A lone phenylalanine sat beside a leucine, surrounded by glutamates and aspartates. This was the site that our binder, a nanobody, faced on the glycine cleavage system H protein of a Bacillota bacterium. Every structure and outcome here was predicted computationally, and none was verified by measurement.

The target sequence was: MYPEELNYHKEHTWVKKEGNEALIGITKYAVEQLGEILFVEMPDEDDDIEKGEEFGVVESSKVASDLIAPISGELLEINEDVEDDPDLLSEAPYDSWIIKVKIEDEEEFESLLESKDYKAQLD

The starting nanobody was: QVQLVESGGGLVQAGGSLRLSCAASGSLSNVYYEGWYRQAPGKQRELVAAIKKNGSIYYADSVKGRFTLSRDNAKNTVYLQMNSLKPEDTAVYYCNVLMKREYWGQGTQVTVSS

This is the structural model for those sequences.
């Protein structure tokens, strides 16, 4: 349940690298902890994305949780489909990217967890 | 600015019904969700029901089948129909709307006696 082609951050975000760009979303584990997702607060168009800092918020029936950036980069796009229909995150978390960034620092990407290491830290 | 005014709270016997209303004054635009929270004495505020941007409606497990959330767009008003009320439903009920900012009503007391 944690695709091997993705890289992971300990705060439950995933990264799919596509050349010098990356798609970022939340893991199935994060979705399970959140419960019913009501709203995703997206970053503004002009925001820079900084590793380890929040880039948005997920509001659920249980809690509001910060979305923690797994890597730094220039914000290229938000996923308006997810903004309009947050249920996509619960239905297909690994198909439902939240933001797309231009990768700023390749070393940050290299420091991300592989699927096996991410899974191991959950327990 | 948006103001939310709740009404319809009160005292009711267990098994009874109440209908809460939340009328919005001002313009509602780009609503992400709207609905009702409640807070019982000594407990944390909990989400009761919400209409999401995609039109789907969430209900807390404790109220499913008993409560119905609906909206009258002409009146800019959201209703919470509460049937088969139980003493554990006793709480202050707050109307909530999320747009660019989050808006809350002042709350309306619902008391269910056994």
């Amino acid at each position: 349940m944690y695709p091997e082609e993705l890289n992971y951050h300990k705060e439950h975000t995933w990264v799919k690298k596509e050349g010098n760009e990356a798609l970022i979303g939340i893991t199935k584990y994060a979705v399970e902890q959140l419960g019913e997702i009501l709203f995703v607060e997206m970053p503004d168009e002009d925001d820079d994305i900084e590793k380890g800092e929040e880039f948005g918020v997920v509001e659920s029936s249980k809690v509001a949780s910060d979305l923690i950036a797994p890597i730094s980069g220039e914000l290229l796009e938000i996923n308006e489909d997810v903004e309009d229909d947050p249920d996509l995150l619960s239905e297909a978390p690994y198909d439902s990217w939240i933001i797309k960034v231009k990768i700023e620092d390749e070393e940050e990407f290299e420091s991300l967890l592989e699927s096996k290491d991410y899974k191991a830290q959950l327990d | 600015q948006v103001q939310l005014v709740e009404s319809g709270g009160g005292l009711v016997q267990a098994g009874g019904s109440l209908r809460l209303s939340c009328a919005a004054s001002g313009s509602l635009s780009n609503v992400y969700y709207e609905g009702w929270y409640r807070q019982a004495p000594g407990k944390q505020r909990e989400l009761v029901a919400a209409i999401k941007k995609n039109g789907s409606i969430y209900y807390a497990d404790s109220v499913k089948g008993r409560f119905t959330l609906s909206r009258d767009n002409a009146k800019n008003t959201v209703y919470l129909q509460m049937n088969s009320l139980k003493p554990e439903d006793t709480a202050v009920y707050y109307c909530n709307v999320l747009m660019k900012r989050e808006y809350w009503g002042q709350g309306t007391q619902v008391t269910v006696s056994s």

Numbering ran sequentially along each chain, not by an antibody scheme. That phenylalanine, target Phe39, lay on a strand and met the binder's Tyr32 and Tyr33 from CDR1 and Leu98 from CDR3. CDR2 faced the target's Glu36, Asp84, Asp85 and Asp87. Each mutant was built on the best design so far, which I'll call the parent, and compared with it.

With p.Tyr33Trp + p.Lys53Tyr, the predicted interaction suffered badly. In the parent, Tyr33 had rested on target Leu38 and Phe39 while hydrogen bonding to Glu59, and binder Lys53 had formed a salt bridge with target Asp84. The mutant could not be placed reliably, perhaps because of the bulkier ring, the missing charge or both.

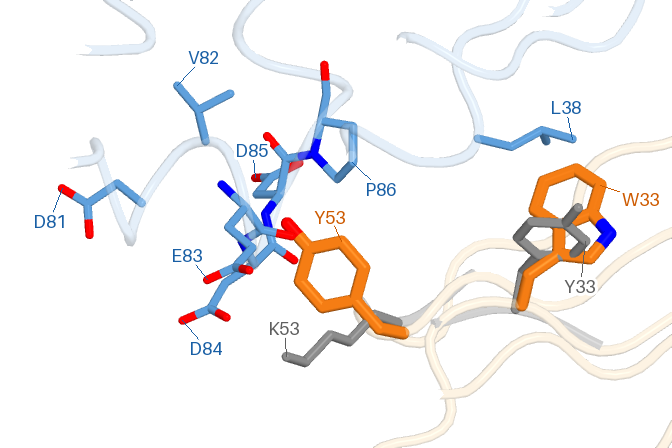
Here p.Tyr33Trp + p.Lys53Tyr is laid onto the parent's pose, with old side chains gray, new ones orange and target residues, including Leu38 and Asp84, blue. In every panel, a dashed line is a polar contact in that particular model; the description keeps to bonds found in a majority of the models.

Modelled binding by p.Asn30Asp + p.Glu102Gln resembled that of the parent. Binder position 30, in CDR1, made no lasting contact either way. In CDR3, glutamine removed a negative charge near target Glu59 but only grazed that residue, and the parent was kept.

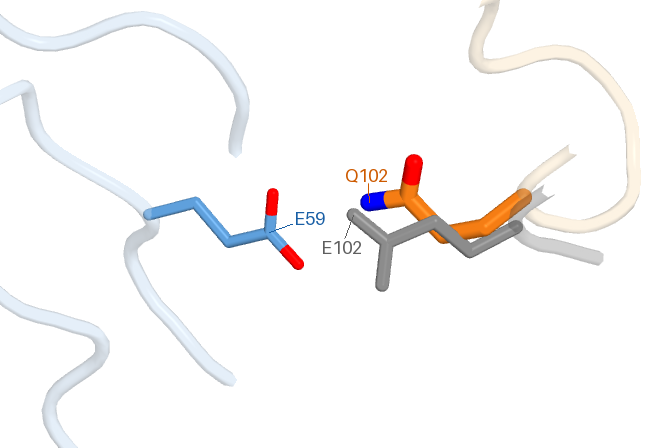
The p.Glu102Gln swap is shown beside target Glu59.

The pair p.Tyr32Phe + p.Glu102Gln had a neutral influence on predicted binding. The binder's Phe32 stayed on target Phe39 and also reached Glu83, while its Gln102 again just brushed target Glu59. The hydroxyl at position 32 seemed dispensable here, but neither swap was adopted.

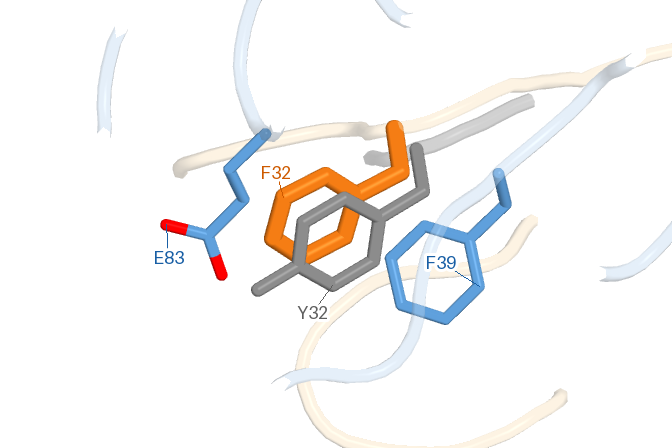
The p.Tyr32Phe swap is shown with target Phe39 and Glu83.

With p.Lys53His + p.Tyr58Asp, the computed interaction deteriorated sharply, and no dependable pose emerged. Histidine, being mostly uncharged, was a poor substitute in the salt bridge to target Asp84. Aspartate replaced a ring that had leaned on target Glu36 and Ser61, so repulsion may have added to the damage.

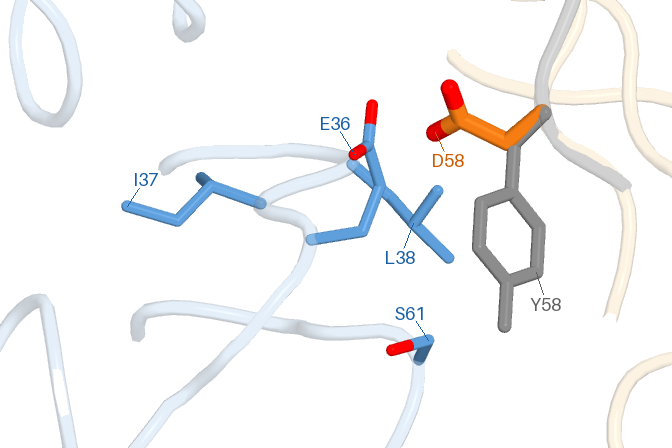
The p.Tyr58Asp swap is overlaid on the parent's pose near target Glu36 and Ser61.

Predicted binding by p.Tyr33Val + p.Lys52Arg trailed far behind the parent's. Binder Lys52 had bridged target Glu36 and Asp87, hydrogen bonded to the backbone of Ile37 and lain against Leu38. Arginine kept the charge but may not have fitted that niche, and valine lacked the tyrosine's reach. The mutant's placement was uncertain.

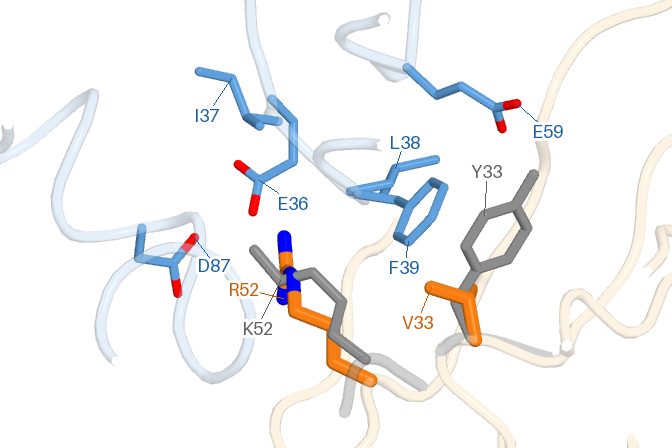
Here p.Tyr33Val + p.Lys52Arg is overlaid on the parent's pose by target Glu36, Leu38, Phe39, Glu59 and Asp87.

Together, p.Tyr32Phe + p.Asn54Gly disfavored binding in the model and left no trustworthy pose. Binder Asn54 had hydrogen bonded to target Asp85 and Asp87, and glycine had no side chain to offer them. Since Phe32 had been tolerated earlier, the glycine was the likelier cause.

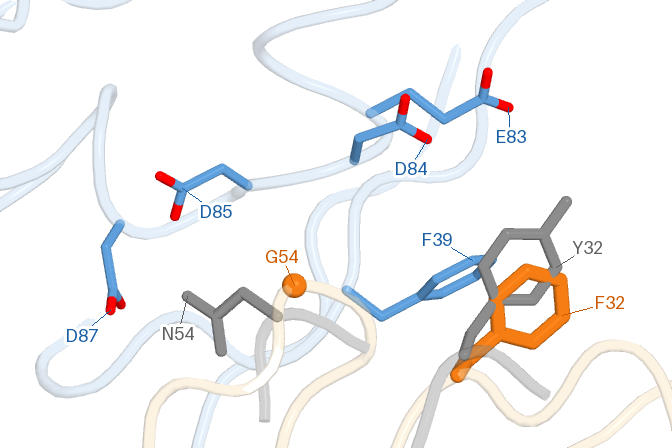
Here p.Tyr32Phe + p.Asn54Gly appears with target Phe39, Asp85 and Asp87.

With p.Lys53Arg + p.Leu98Arg, the predicted interaction benefited greatly. Binder Arg53 preserved the packing and salt bridge at target Asp84. Binder Arg98 lay against target Phe39, as leucine had, and added a salt bridge to Glu59. A long side chain with a charged tip suited a ring next to an acid, which plausibly explained the gain, although neither swap was tested alone. This mutant became the parent.

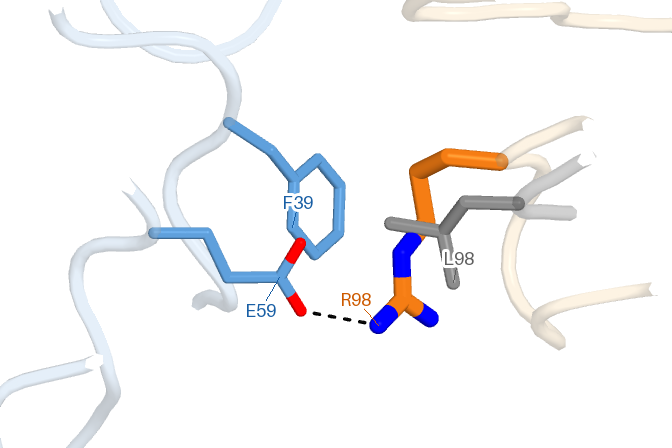
The p.Leu98Arg swap is shown with target Phe39 and Glu59.

Computed binding by p.Tyr33Gly + p.Tyr58Leu fell short of the new parent's. Glycine gave up the hold on target Leu38, Phe39 and Glu59, whereas leucine kept target Glu36 and Ser61 and added Leu38. The binder's Tyr37 picked up a hydrogen bond to target Glu59 and its Ala50 met Leu38, apparently without making up the difference.

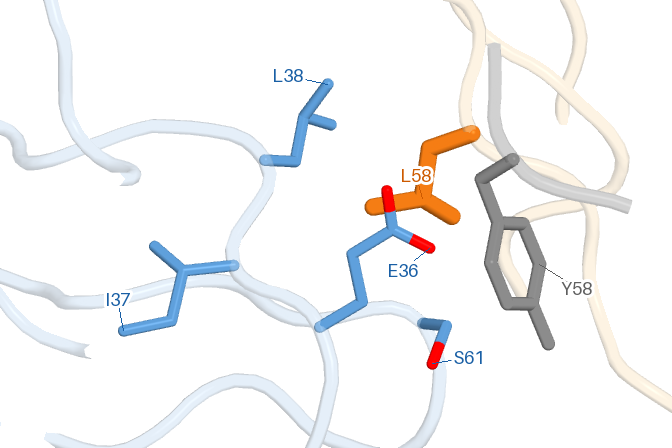
The p.Tyr58Leu swap appears among target Glu36, Leu38 and Ser61.

The combination p.Arg53Tyr + p.Arg98Val strongly disfavored predicted binding. It removed the positive charges that had paired with target Asp84 and Glu59, and the mutant found no convincing position. Neutral bulk seemed a poor replacement on so acidic a surface.

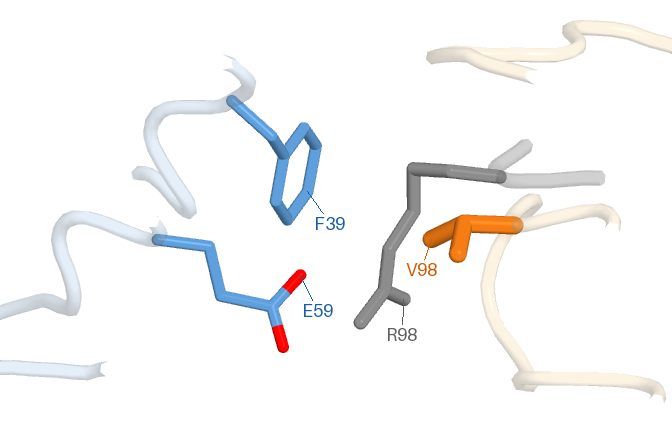
The p.Arg98Val swap is shown with target Phe39 and Glu59.

With p.Arg53Asp + p.Ser56Thr, the modelled interaction suffered. Binder position 53 lost touch with target Asp84, as one would expect of two acids. At position 56, also in CDR2, serine had skimmed target Asp87 and threonine merely skimmed Glu36 as well, so the charge reversal probably mattered more.

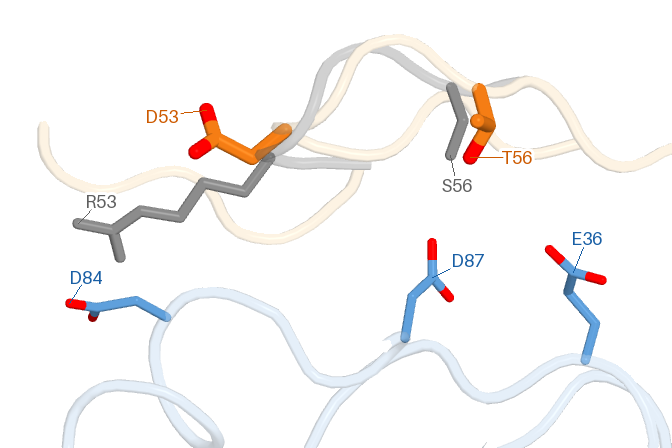
Here p.Arg53Asp + p.Ser56Thr appears with target Glu36, Asp84 and Asp87.

Predicted binding by p.Tyr32Asn + p.Arg53Lys trailed that of the parent. In this parent Tyr32 covered both Phe39 and Glu83 of the target, and the smaller asparagine reached only Phe39. Lysine retained the salt bridge to target Asp84. The contacts therefore pointed to the lost ring, though a preference for arginine could not be excluded.

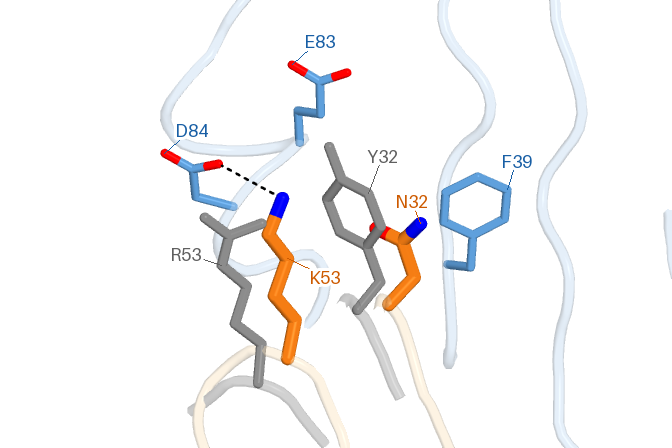
Here p.Tyr32Asn + p.Arg53Lys appears with target Phe39, Glu83 and Asp84.

Introducing p.Tyr33Phe + p.Met99Ile weighed heavily against computed binding, and the pose became unreliable. Binder Met99 had only glanced off target Phe39, while Tyr33 had used its hydroxyl to bond with target Glu59. Losing that bond was a plausible cause, but the branched isoleucine might also have disturbed CDR3.

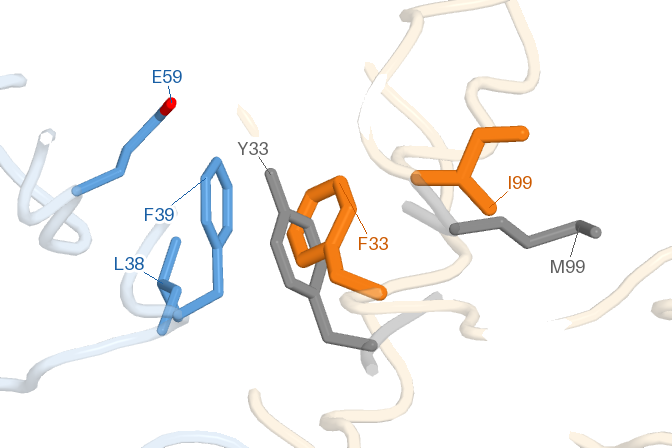
Here p.Tyr33Phe + p.Met99Ile appears with target Leu38, Phe39 and Glu59.

With p.Tyr32Glu + p.Asn54His, the predicted interaction suffered severely. Glutamate still touched target Phe39 but left Glu83, perhaps repelled. Histidine stayed against target Asp85, yet traded the hydrogen bonds to Asp85 and Asp87 for one between its own backbone and that of Asp84. Farther away, binder Tyr58 came off target Ser61, and binder Arg98 came off Phe39.

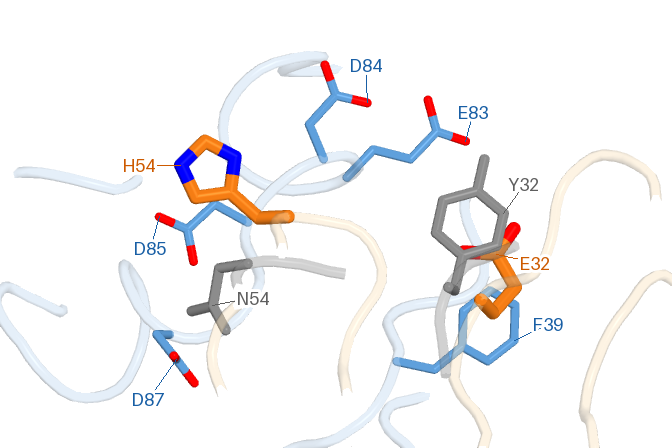
Here p.Tyr32Glu + p.Asn54His appears with target Phe39, Glu83, Asp84, Asp85 and Asp87.

Modelled binding by p.Arg53His + p.Arg98Tyr fell far below the parent's. Rings replaced the two arginines that had bridged to target Asp84 and Glu59, and no credible pose remained. Once again, the missing charges offered the simplest explanation.

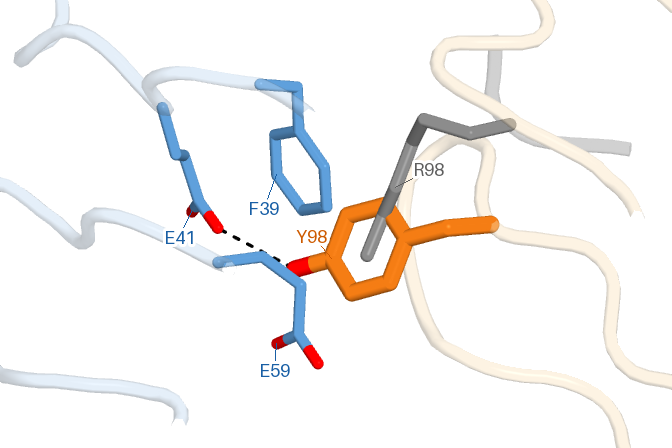
The p.Arg98Tyr swap is shown with target Phe39, Glu41 and Glu59.

The pair p.Tyr33Gln + p.Arg98Tyr disfavored predicted binding. Both new side chains touched target Phe39, but neither held Glu59, and glutamine also let go of Leu38. The binder seemed to shift: its Tyr98 hydrogen bonded to target Glu41, its Tyr32 reached Val40, Glu41 and the backbone of Met42, and its framework Leu47 left Ser61. Neither those new contacts nor the separation of binder Glu102 from target Glu59 appeared to repay the losses.

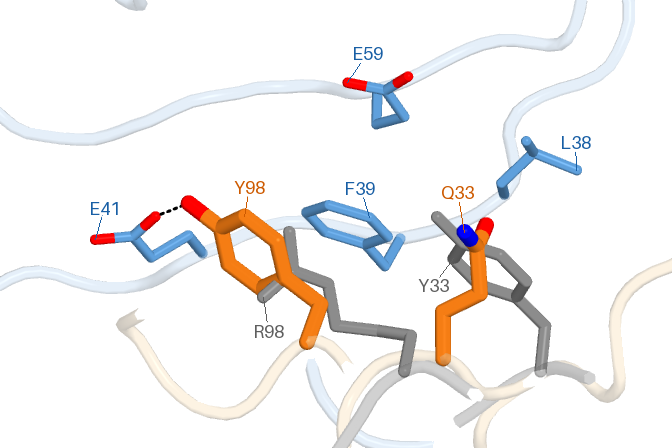
Here p.Tyr33Gln + p.Arg98Tyr appears with target Leu38, Phe39, Glu41 and Glu59.

With p.Asn30Asp + p.Glu102Gln, now made on the parent carrying both arginines, the computed interaction benefited. Binder Asp30 still had no stable partner, but Gln102 replaced a like-charge encounter with a hydrogen bond to target Glu59. The same pair had been neutral earlier, so perhaps binder Arg98 now held Glu59 within the glutamine's reach. Both swaps were carried forward into a new parent.

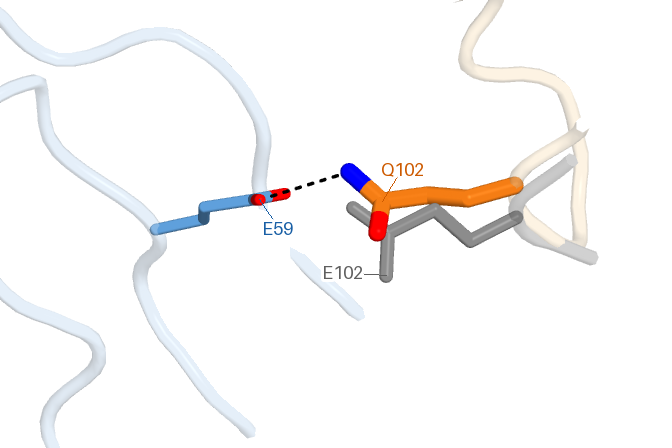
The p.Glu102Gln swap is shown beside target Glu59.

Predicted binding by p.Asn54Gly + p.Arg98Lys lagged far behind that parent's. Lysine reproduced the arginine's contacts with target Phe39 and Glu59, whereas glycine lost the hydrogen bonds to target Asp85 and Asp87. Suspicion again fell on the glycine, though it had not been isolated.

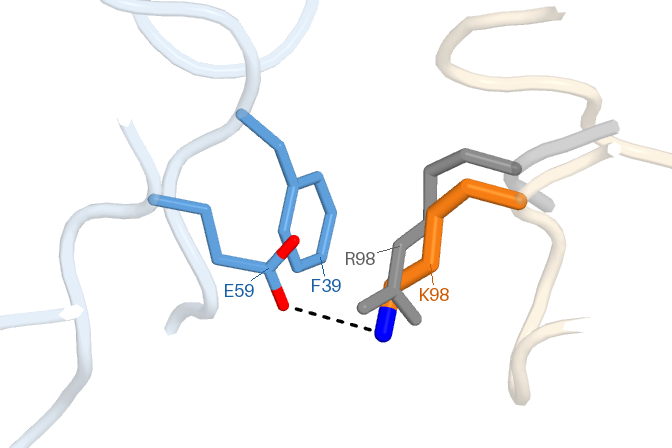
The p.Arg98Lys swap is shown with target Phe39 and Glu59.

Together, p.Tyr32Leu + p.Arg53Asn strongly disfavored modelled binding. Leucine kept target Phe39 but not Glu83, and asparagine exchanged the salt bridge with target Asp84 for a hydrogen bond to its backbone. Binder Tyr33 also slipped off Phe39, suggesting that packing and charge pairing had both weakened.

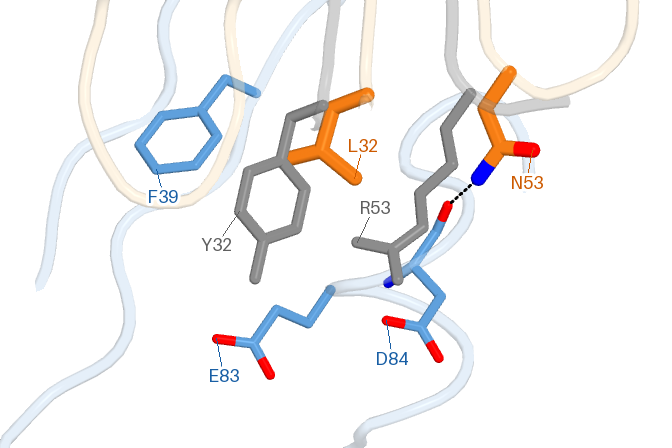
Here p.Tyr32Leu + p.Arg53Asn appears with target Phe39, Glu83 and Asp84.

With p.Tyr32His + p.Lys52Tyr, the predicted interaction suffered greatly, and the binder could not be positioned with any certainty. Tyrosine had no charge with which to link target Glu36 and Asp87 as lysine had. Histidine's smaller, more polar ring may also have served target Phe39 and Glu83 less well.

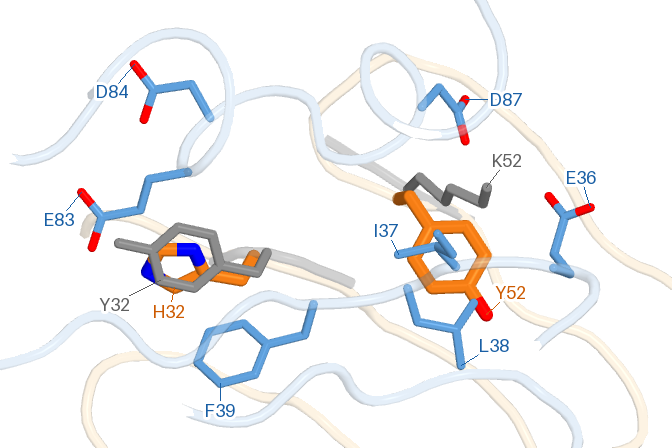
Here p.Tyr32His + p.Lys52Tyr is overlaid on the parent's pose near target Glu36, Phe39, Glu83 and Asp87.

The best design overall thus carried p.Asn30Asp + p.Lys53Arg + p.Leu98Arg + p.Glu102Gln. It was predicted to bind far better than the starting nanobody, and its interface was modelled with confidence.

Its sequence was: QVQLVESGGGLVQAGGSLRLSCAASGSLSDVYYEGWYRQAPGKQRELVAAIKRNGSIYYADSVKGRFTLSRDNAKNTVYLQMNSLKPEDTAVYYCNVRMKRQYWGQGTQVTVSS

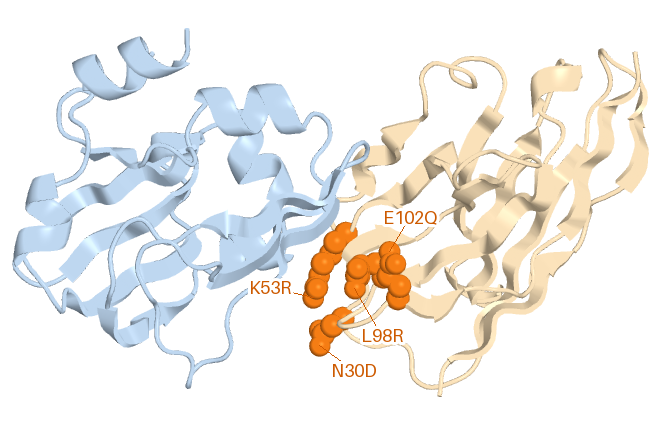
The whole final complex is shown with the target pale blue, the binder pale orange and the side chains that differ from the start as orange spheres.

So what did this target want? Because swaps always came in pairs, each preference remained an inference. The predictions favored positive side chains facing its acids: lysine at binder position 52 between target Glu36 and Asp87, arginine at 53 against Asp84, and arginine at 98 spanning Phe39 and Glu59. They favored aromatic cover for target Leu38 and Phe39, with a tyrosine at binder position 33 that also bonded to Glu59, and tyrosine or possibly phenylalanine at 32. Neutral amides completed the pattern, binder Asn54 for target Asp85 and Asp87 and binder Gln102 for Glu59, while the binder's Tyr58 and Leu47 lined the edge near target Ser61.

The predictions went against mutants that put acids at binder positions 32, 53 or 58, stripped the charge from 53 or 98, or replaced Tyr33, Lys52 or Asn54, even when tyrosine gave way only to phenylalanine or lysine to arginine.